Designing a nanobody against Prophage PssSM-03

The target is Prophage PssSM-03 from Gammaproteobacteria, or possibly one domain of it: MSTVFDMDLFLTGVLTGSHTTRQRHLRQAKAIQTAIAERWQRDNPWTWQRKHLSWFLNHHLNQHTQSTRYYYLLTMQLLTRRLGKSWQFNL

The starting nanobody, numbered sequentially along its chain: QVQLVETGGGLVQPGGSLRLSCTASGFTYSDAYEYWVRQAPGKGLEWLSEIDDDGSDISYADSVKGRFTISRDNAKNTLYLQMNSLQPDDTAVYFCAKEAPPSPDNLDARLYWGQGTQVTVSS

Predicted complex (target, then binder):
Amino acid sequence: MSTVFDMDLFLTGVLTGSHTTRQRHLRQAKAIQTAIAERWQRDNPWTWQRKHLSWFLNHHLNQHTQSTRYYYLLTMQLLTRRLGKSWQFNL
Amino acid sequence: QVQLVETGGGLVQPGGSLRLSCTASGFTYSDAYEYWVRQAPGKGLEWLSEIDDDGSDISYADSVKGRFTISRDNAKNTLYLQMNSLQPDDTAVYFCAKEAPPSPDNLDARLYWGQGTQVTVSS
């Protein structure tokens, strides 16, 4: 049985825009997935809490520029929308 | 007005190398992501690589990983693609692209594209 959660399928219904923009969102979502799985052993977004995404933005991305963190924030908004949550995040 | 201009294409033998450049004007280089994309004859667009504004977030398509290197020089507003170990199936028009800054209310970023530069790998 595979334990790899399919992020491509998970986001299919919420991804919009050009092919390049959709690929950036997918790559960033997979980076978030990997980081949360490594830190918290949760590769399935349905098991995530707000604190996991907040940690990613404010701790994991600490060394990145504000511009890069803003682009990740947009991907986190897609993830939150797909999860049916109303979570808010601050840069 | 935003403009992207690619240079550095040409004819190269298999196993050869080329360095592509993309010079930007009309916006600051502090916007996060730029891309290299190619289109082989009769094929669709293929995303190759992306880089963020300070070079700390870089990704490659599996087809070019280990052979191609993306980089940027913000002082020159220039994006680079170093292409090594070129093979005939790397023959394509190569484009750089840059997203217009998206907003929380509109996640569909508009892309600015260069005109492209032809790379031909042939013996």
């Amino acid at each position: 049985m595979s334990t790899v959660f399919d992020m491509d399928l998970f986001l299919t219904g919420v991804l919009t825009g050009s092919h390049t923009t959709r690929q950036r969102h997918l790559r960033q979502a997979k980076a978030i997935q990997t980081a949360i799985a490594e830190r918290w052993q949760r590769d399935n977004p349905w098991t995530w809490q707000r604190k996991h995404l907040s940690w990613f933005l404010n701790h994991h991305l600490n060394q990145h520029t504000q511009s890069t963190r803003y682009y990740y924030l947009l991907t986190m908004q897609l993830l939150t929308r797909r999860l049916g949550k109303s979570w808010q995040f601050n840069l | 007005q935003v403009q992207l201009v690619e240079t550095g294409g040409g004819l190269v033998q298999p196993g050869g190398s080329l360095r592509l450049s993309c010079t930007a004007s009309g916006f600051t280089y502090s916007d996060a992501y730029e891309y290299w994309v190619r289109q082989a004859p009769g094929k669709g667009l293929e995303w190759l690589s992306e880089i963020d504004d300070d070079g700390s977030d870089i990704s490659y398509a599996d087809s070019v990983k280990g052979r191609f290197t993306i980089s940027r020089d913000n002082a020159k507003n220039t994006l680079y693609l170093q292409m090594n170990s070129l093979q005939p199936d790397d023959t394509a028009v190569y484009f750089c692209a840059k997203e217009a800054p998206p907003s929380p209310d509109n996640l569909d970023a508009r892309l600015y594209w260069g005109q492209g530069t032809q790379v031909t790998v042939s013996s």

All structures and outcomes here come from computational predictions of the interface, not from measurements.

Problem: What happens with Glu99Trp, in the binder's CDR3?

Solution: Predicted binding is far weaker, so the starting sequence remains the working design. Glu99 lies against target Arg24 and forms a salt bridge with it, whereas the mutant cannot be placed reliably. Lost charge and added bulk may both contribute.

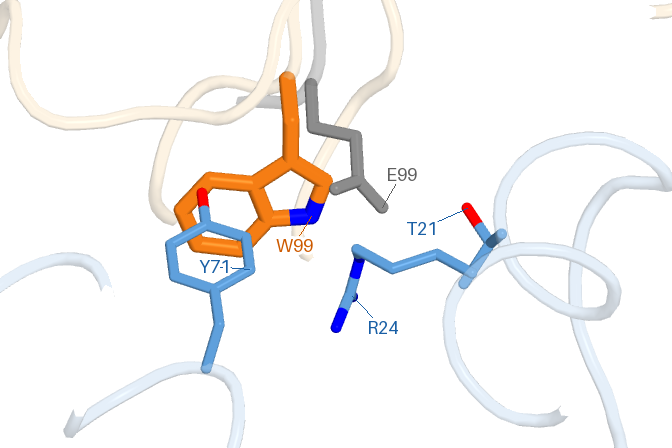
Glu99Trp is overlaid on the earlier pose, with the old side chain gray, the new one orange, and target Thr21, Arg24 and Tyr71 blue. Here and below, any dashes link polar atoms that lie close in one sampled model; only those that persist from model to model count as bonds in the text.

Problem: How does Asp52Asn, in CDR2, fare?

Solution: It is computed to be favorable and joins the working design. Both side chains hydrogen-bond to target Thr68, and binder Asp31 gains a hydrogen bond to target Ser67. A neutral amide may be easier to bury here than a carboxylate.

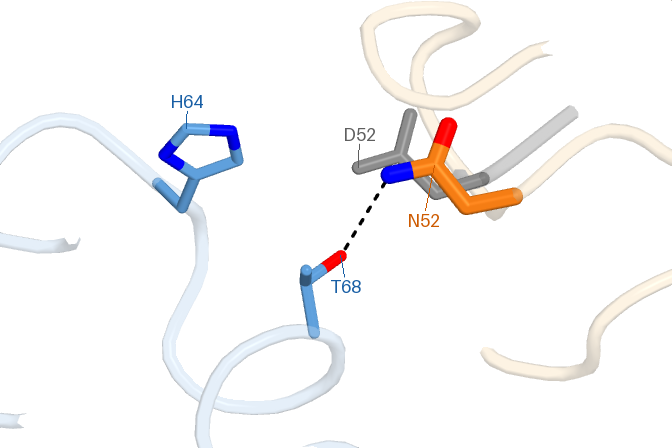
Asp52Asn is shown beside target His64 and Thr68.

Problem: What follows from pairing Ser103Met and Ala109Asn in CDR3?

Solution: The modelled interaction gets weaker, and neither is kept. Ser103 grazes target Tyr70 and Leu74, while methionine finds no lasting contact. Ala109's backbone hydrogen bond to target Thr21 gives way to glancing contacts, and binder Pro102 trades its backbone bond to target Tyr70 for packing. The lost bonds may matter, but neither replacement can be singled out.

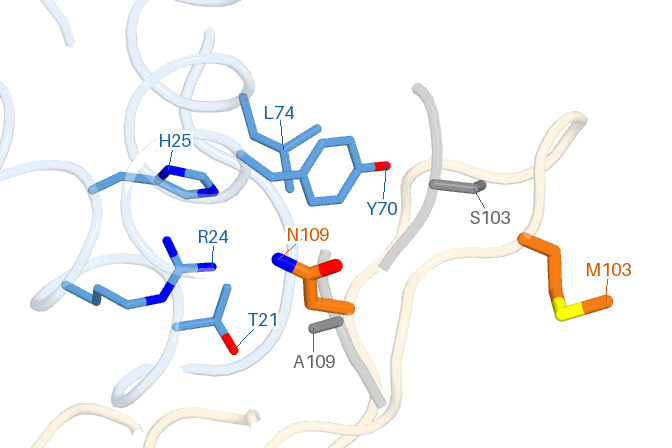
Ser103Met and Ala109Asn appear with target Thr21, Arg24, His25, Tyr70 and Leu74.

Problem: What does Glu50Tyr do in CDR2?

Solution: It is predicted to be strongly deleterious and is dropped. Glu50 forms a salt bridge with target Arg27, and the mutant has no dependable binding pose. A large neutral ring probably cannot substitute for that charge pair.

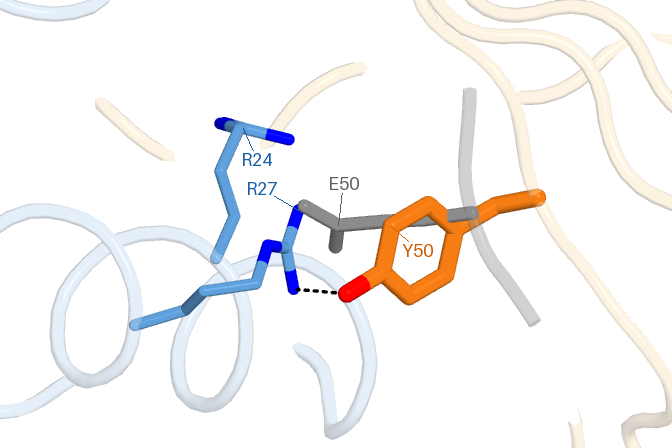
Glu50Tyr is drawn with target Arg24 and Arg27.

Problem: How do Asp31Tyr in CDR1 and Glu99Gln in CDR3 act together?

Solution: The predicted effect is negative, so both are set aside. Tyr31 still rests against target Ser67 but lacks aspartate's hydrogen bond. Gln99 hydrogen-bonds to target Thr20, Thr21 and Arg24, yet loses the salt bridge. Neutral bonds may not repay the missing charge, although this mutant cannot separate the two replacements.

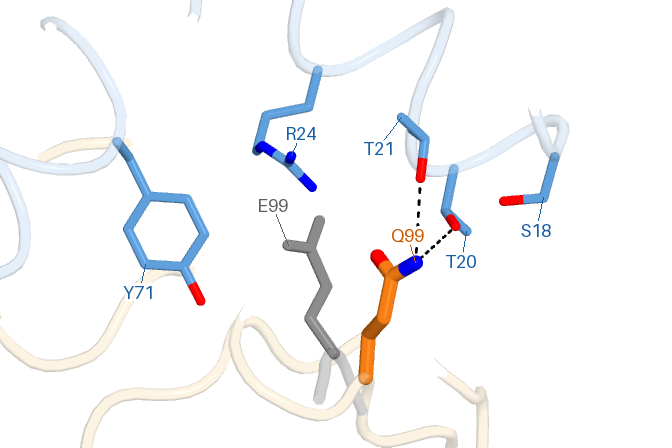
Glu99Gln is shown among target Ser18, Thr20, Thr21, Arg24 and Tyr71.

Problem: What should we expect of Glu34Met, in CDR1?

Solution: Predicted binding is stronger, and Met34 is carried forward. Neither residue touches the target consistently. Elsewhere, binder Glu99 gains a hydrogen bond to target Thr21, binder Tyr35 loses one to target Arg24, and binder Asp31 now holds target Ser67 through a backbone bond. The benefit seems indirect, perhaps through the nanobody's own packing.

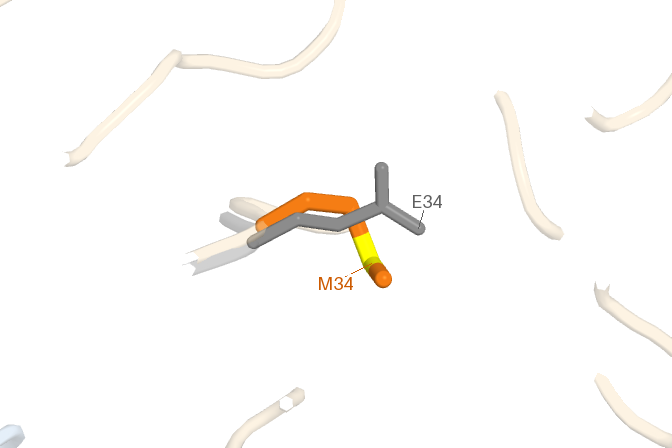
Glu34Met is shown with no target residue close enough to draw.

Problem: With Met34 present, what comes of reversing the CDR2 replacement through Asn52Asp?

Solution: The modelled interaction gets much weaker, so Asn52 stays. Its hydrogen bond to target Thr68 dwindles to a faint touch with aspartate, and binder Asp31 loses its backbone bond to target Ser67. Both directions thus suggest a preference for the neutral amide.

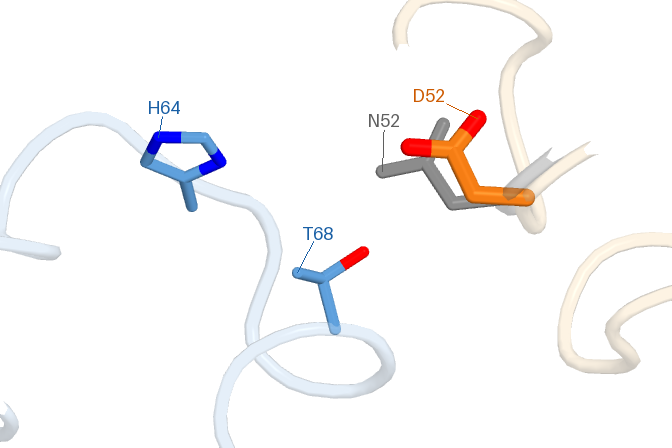
Asn52Asp appears next to target His64 and Thr68.

Problem: What is the effect of Asp57Trp, in CDR2?

Solution: It is computed to be highly unfavorable and is discarded. A hydrogen bond to target Tyr72 is exchanged for packing against target Leu61, His64 and Tyr72, while binder Pro102 loses its packing against target Tyr70 and Tyr71. Accommodating the large ring may disturb CDR3's fit.

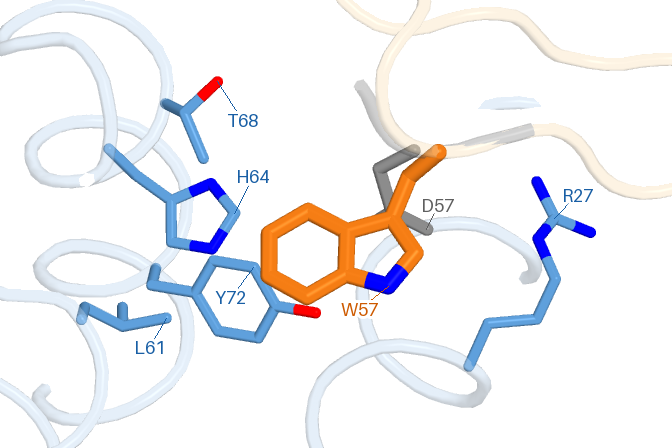
Asp57Trp is drawn with target Arg27, Leu61, His64, Thr68 and Tyr72.

Problem: What happens when Ala32Gly removes a methyl group from CDR1?

Solution: Predicted binding is weaker, and Ala32 remains. Alanine only brushes target Tyr71. Glycine makes a backbone hydrogen bond to target Ser67, but binder Asp31 and Asp53 lose contacts with that serine. Extra loop flexibility may also carry a cost.

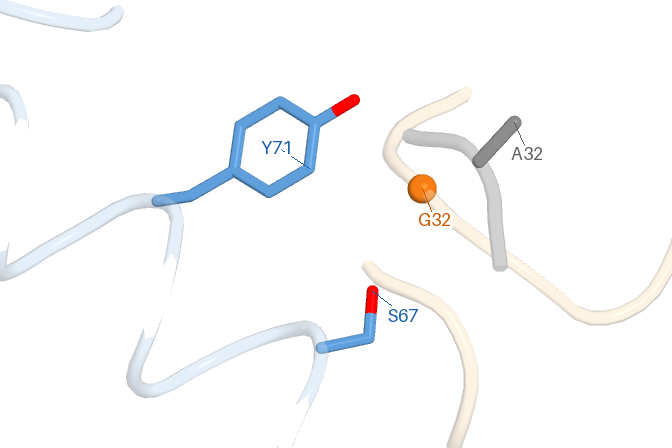
Ala32Gly is shown near target Ser67 and Tyr71.

Problem: How does CDR3 respond to Ala109Leu?

Solution: The replacement is predicted to be neutral and is not adopted. Alanine skims target Gly17 and Ser18, whereas leucine settles against target Thr16 and Gly17. This target loop apparently has room for a larger side chain without rewarding it.

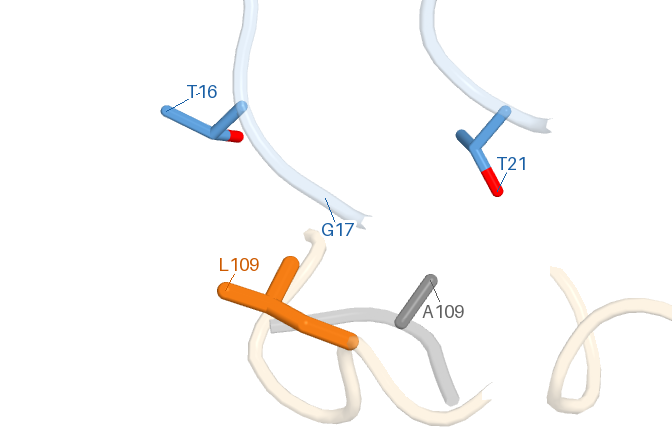
Ala109Leu appears with target Thr16, Gly17 and Thr21.

Problem: What does Asp53Ser change in CDR2?

Solution: The predicted effect is negative, so Asp53 is retained. Aspartate hydrogen-bonds to target Thr65 and Thr68 and presses against Thr65 and Ser67. Serine bonds to all three but loses the packing, which suggests that close fit matters alongside hydrogen bonding.

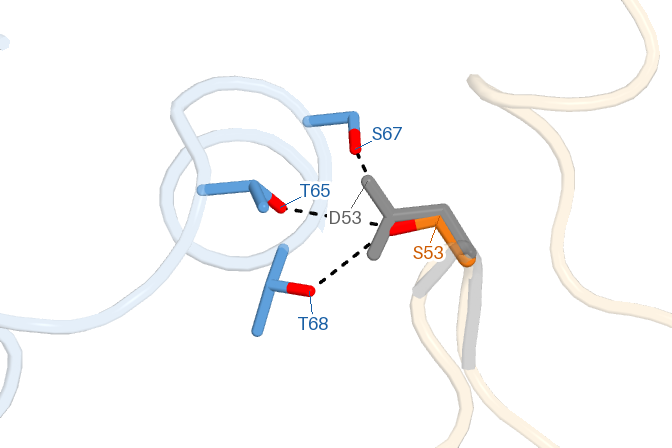
Asp53Ser is drawn beside target Thr65, Ser67 and Thr68.

Problem: What about Tyr35His in CDR1 combined with Asp53Gly in CDR2?

Solution: The pair is computed to be very unfavorable and is left behind. In the working design, Tyr35 leans on target Thr20 and Asp53 engages target Thr65, Ser67 and Thr68. The mutant yields no trustworthy pose, and either replacement, or both, could be responsible.

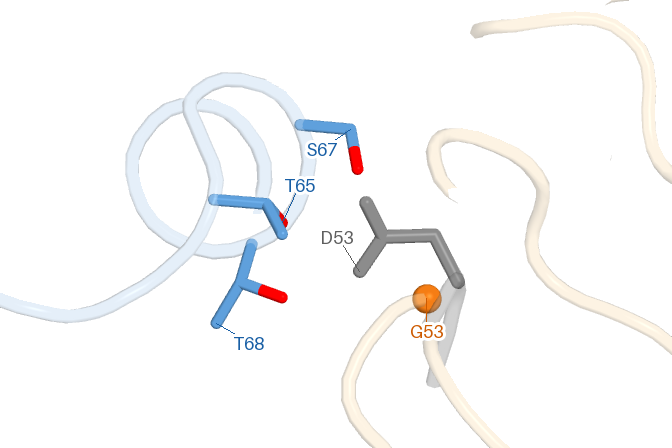
Asp53Gly is shown with target Thr65, Ser67 and Thr68.

Problem: How does Gly55Ser, in CDR2, compare with the working design?

Solution: Predicted binding is essentially unchanged, and Gly55 stays. Neither residue makes a persistent target contact, and the loop seems to tolerate a small side chain.

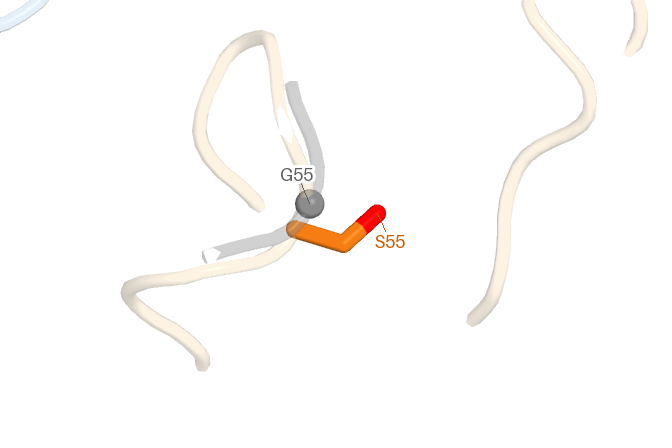
Gly55Ser appears with no target residue within drawing distance.

Problem: What results from Tyr29Phe in CDR1 together with Pro101Phe in CDR3?

Solution: The modelled interaction gets stronger, and both enter the working design. Neither position steadily contacts the target, before or after. However, binder Tyr33 and Pro102 gain backbone hydrogen bonds to target Tyr71 and Tyr70 respectively, the latter in place of packing, and binder Pro104 meets target Gln77. The loops may sit better, though the credit cannot be divided.

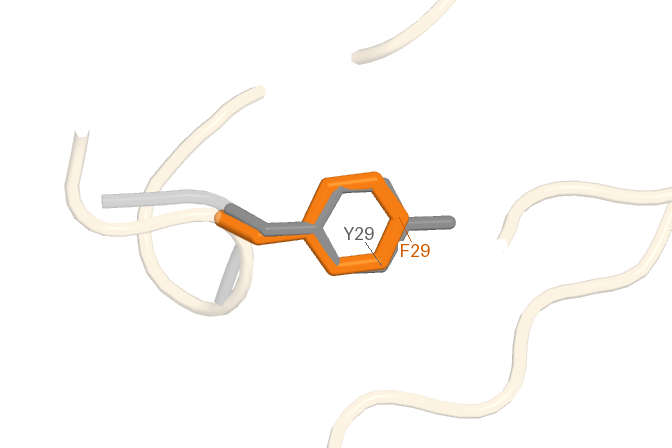
Tyr29Phe is pictured with no target residue near enough to include.

Problem: What does the charge reversal Asp105Arg do in CDR3?

Solution: It is predicted to be beneficial and is kept. Neither side chain has a regular target partner, but binder Pro102 and Leu107 gain packing against target Leu74, and Leu107 gains a backbone hydrogen bond to target His25. A shift in the loop is a plausible cause.

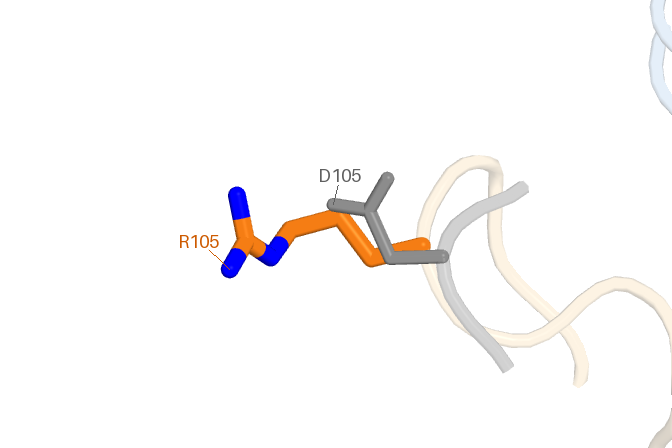
Asp105Arg is shown without target residues, none being close enough.

Problem: How does the CDR1 mutant Tyr33Asn fare?

Solution: The predicted effect is strongly negative, and Tyr33 stays. Tyrosine lies against target Arg24 and Tyr71, hydrogen-bonds to target Gln28 and has a backbone bond to Tyr71. With asparagine, no reliable arrangement emerges, probably because a small amide cannot span these partners.

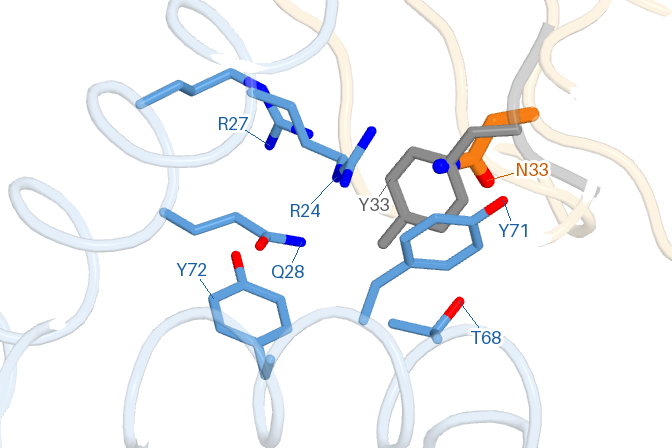
Tyr33Asn appears among target Arg24, Arg27, Gln28, Thr68, Tyr71 and Tyr72.

Problem: What does Asp31Tyr, in CDR1, do on its own?

Solution: It is predicted to be neutral, so Asp31 remains. The backbone hydrogen bond to target Ser67 survives with either side chain. This points to Glu99Gln as the likelier cost in the earlier pair, although the working design has changed since then.

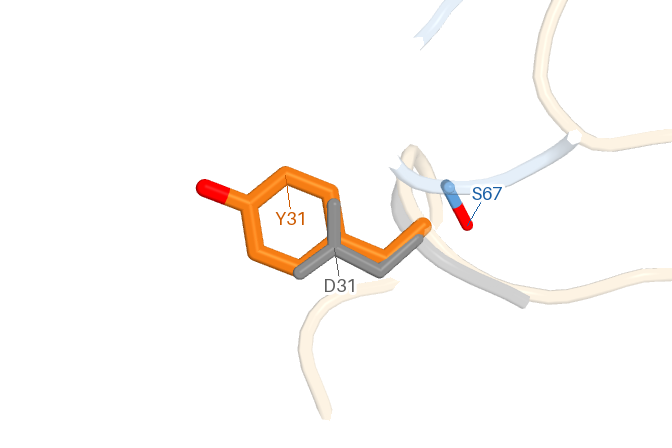
Asp31Tyr is drawn next to target Ser67.

The best design overall carries Tyr29Phe, Glu34Met, Asp52Asn, Pro101Phe and Asp105Arg. Its predicted binding is far stronger than that of the start, and its interface is modelled with confidence.

Its sequence: QVQLVETGGGLVQPGGSLRLSCTASGFTFSDAYMYWVRQAPGKGLEWLSEINDDGSDISYADSVKGRFTISRDNAKNTLYLQMNSLQPDDTAVYFCAKEAFPSPRNLDARLYWGQGTQVTVSS

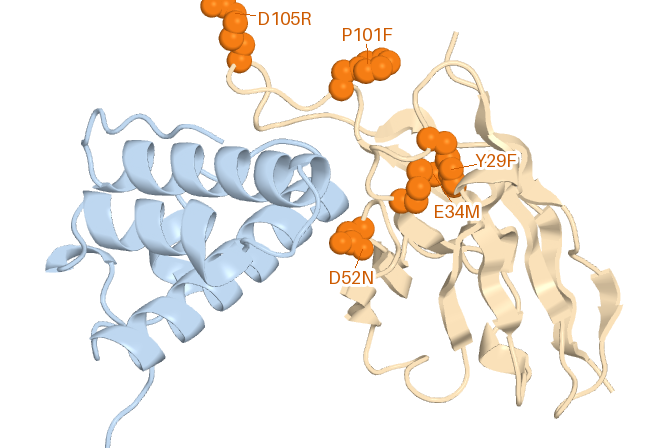
The whole final complex shows the target in pale blue and the binder in pale orange, with side chains that differ from the start as orange spheres.

What does this target want from a binder? The predictions favor glutamates at binder positions 50 and 99, facing target Arg27 and Arg24, and a tyrosine at 33 that spans target Arg24, Gln28 and Tyr71. Around target Thr65, Ser67 and Thr68, they favor a neutral amide at 52 and aspartate at 53. In CDR3, the nonpolar Pro102, Pro104 and Leu107 cover the target helix around Leu74, although these three are never replaced here.

The predictions also favor Met34, Arg105 and the Phe29 and Phe101 pair, which lack steady target contacts and may help position the residues that have them. They disfavor swapping the acids at 50, 57 or 99 for bulky aromatics, and shrinking the side chains at 32, 33 or 53.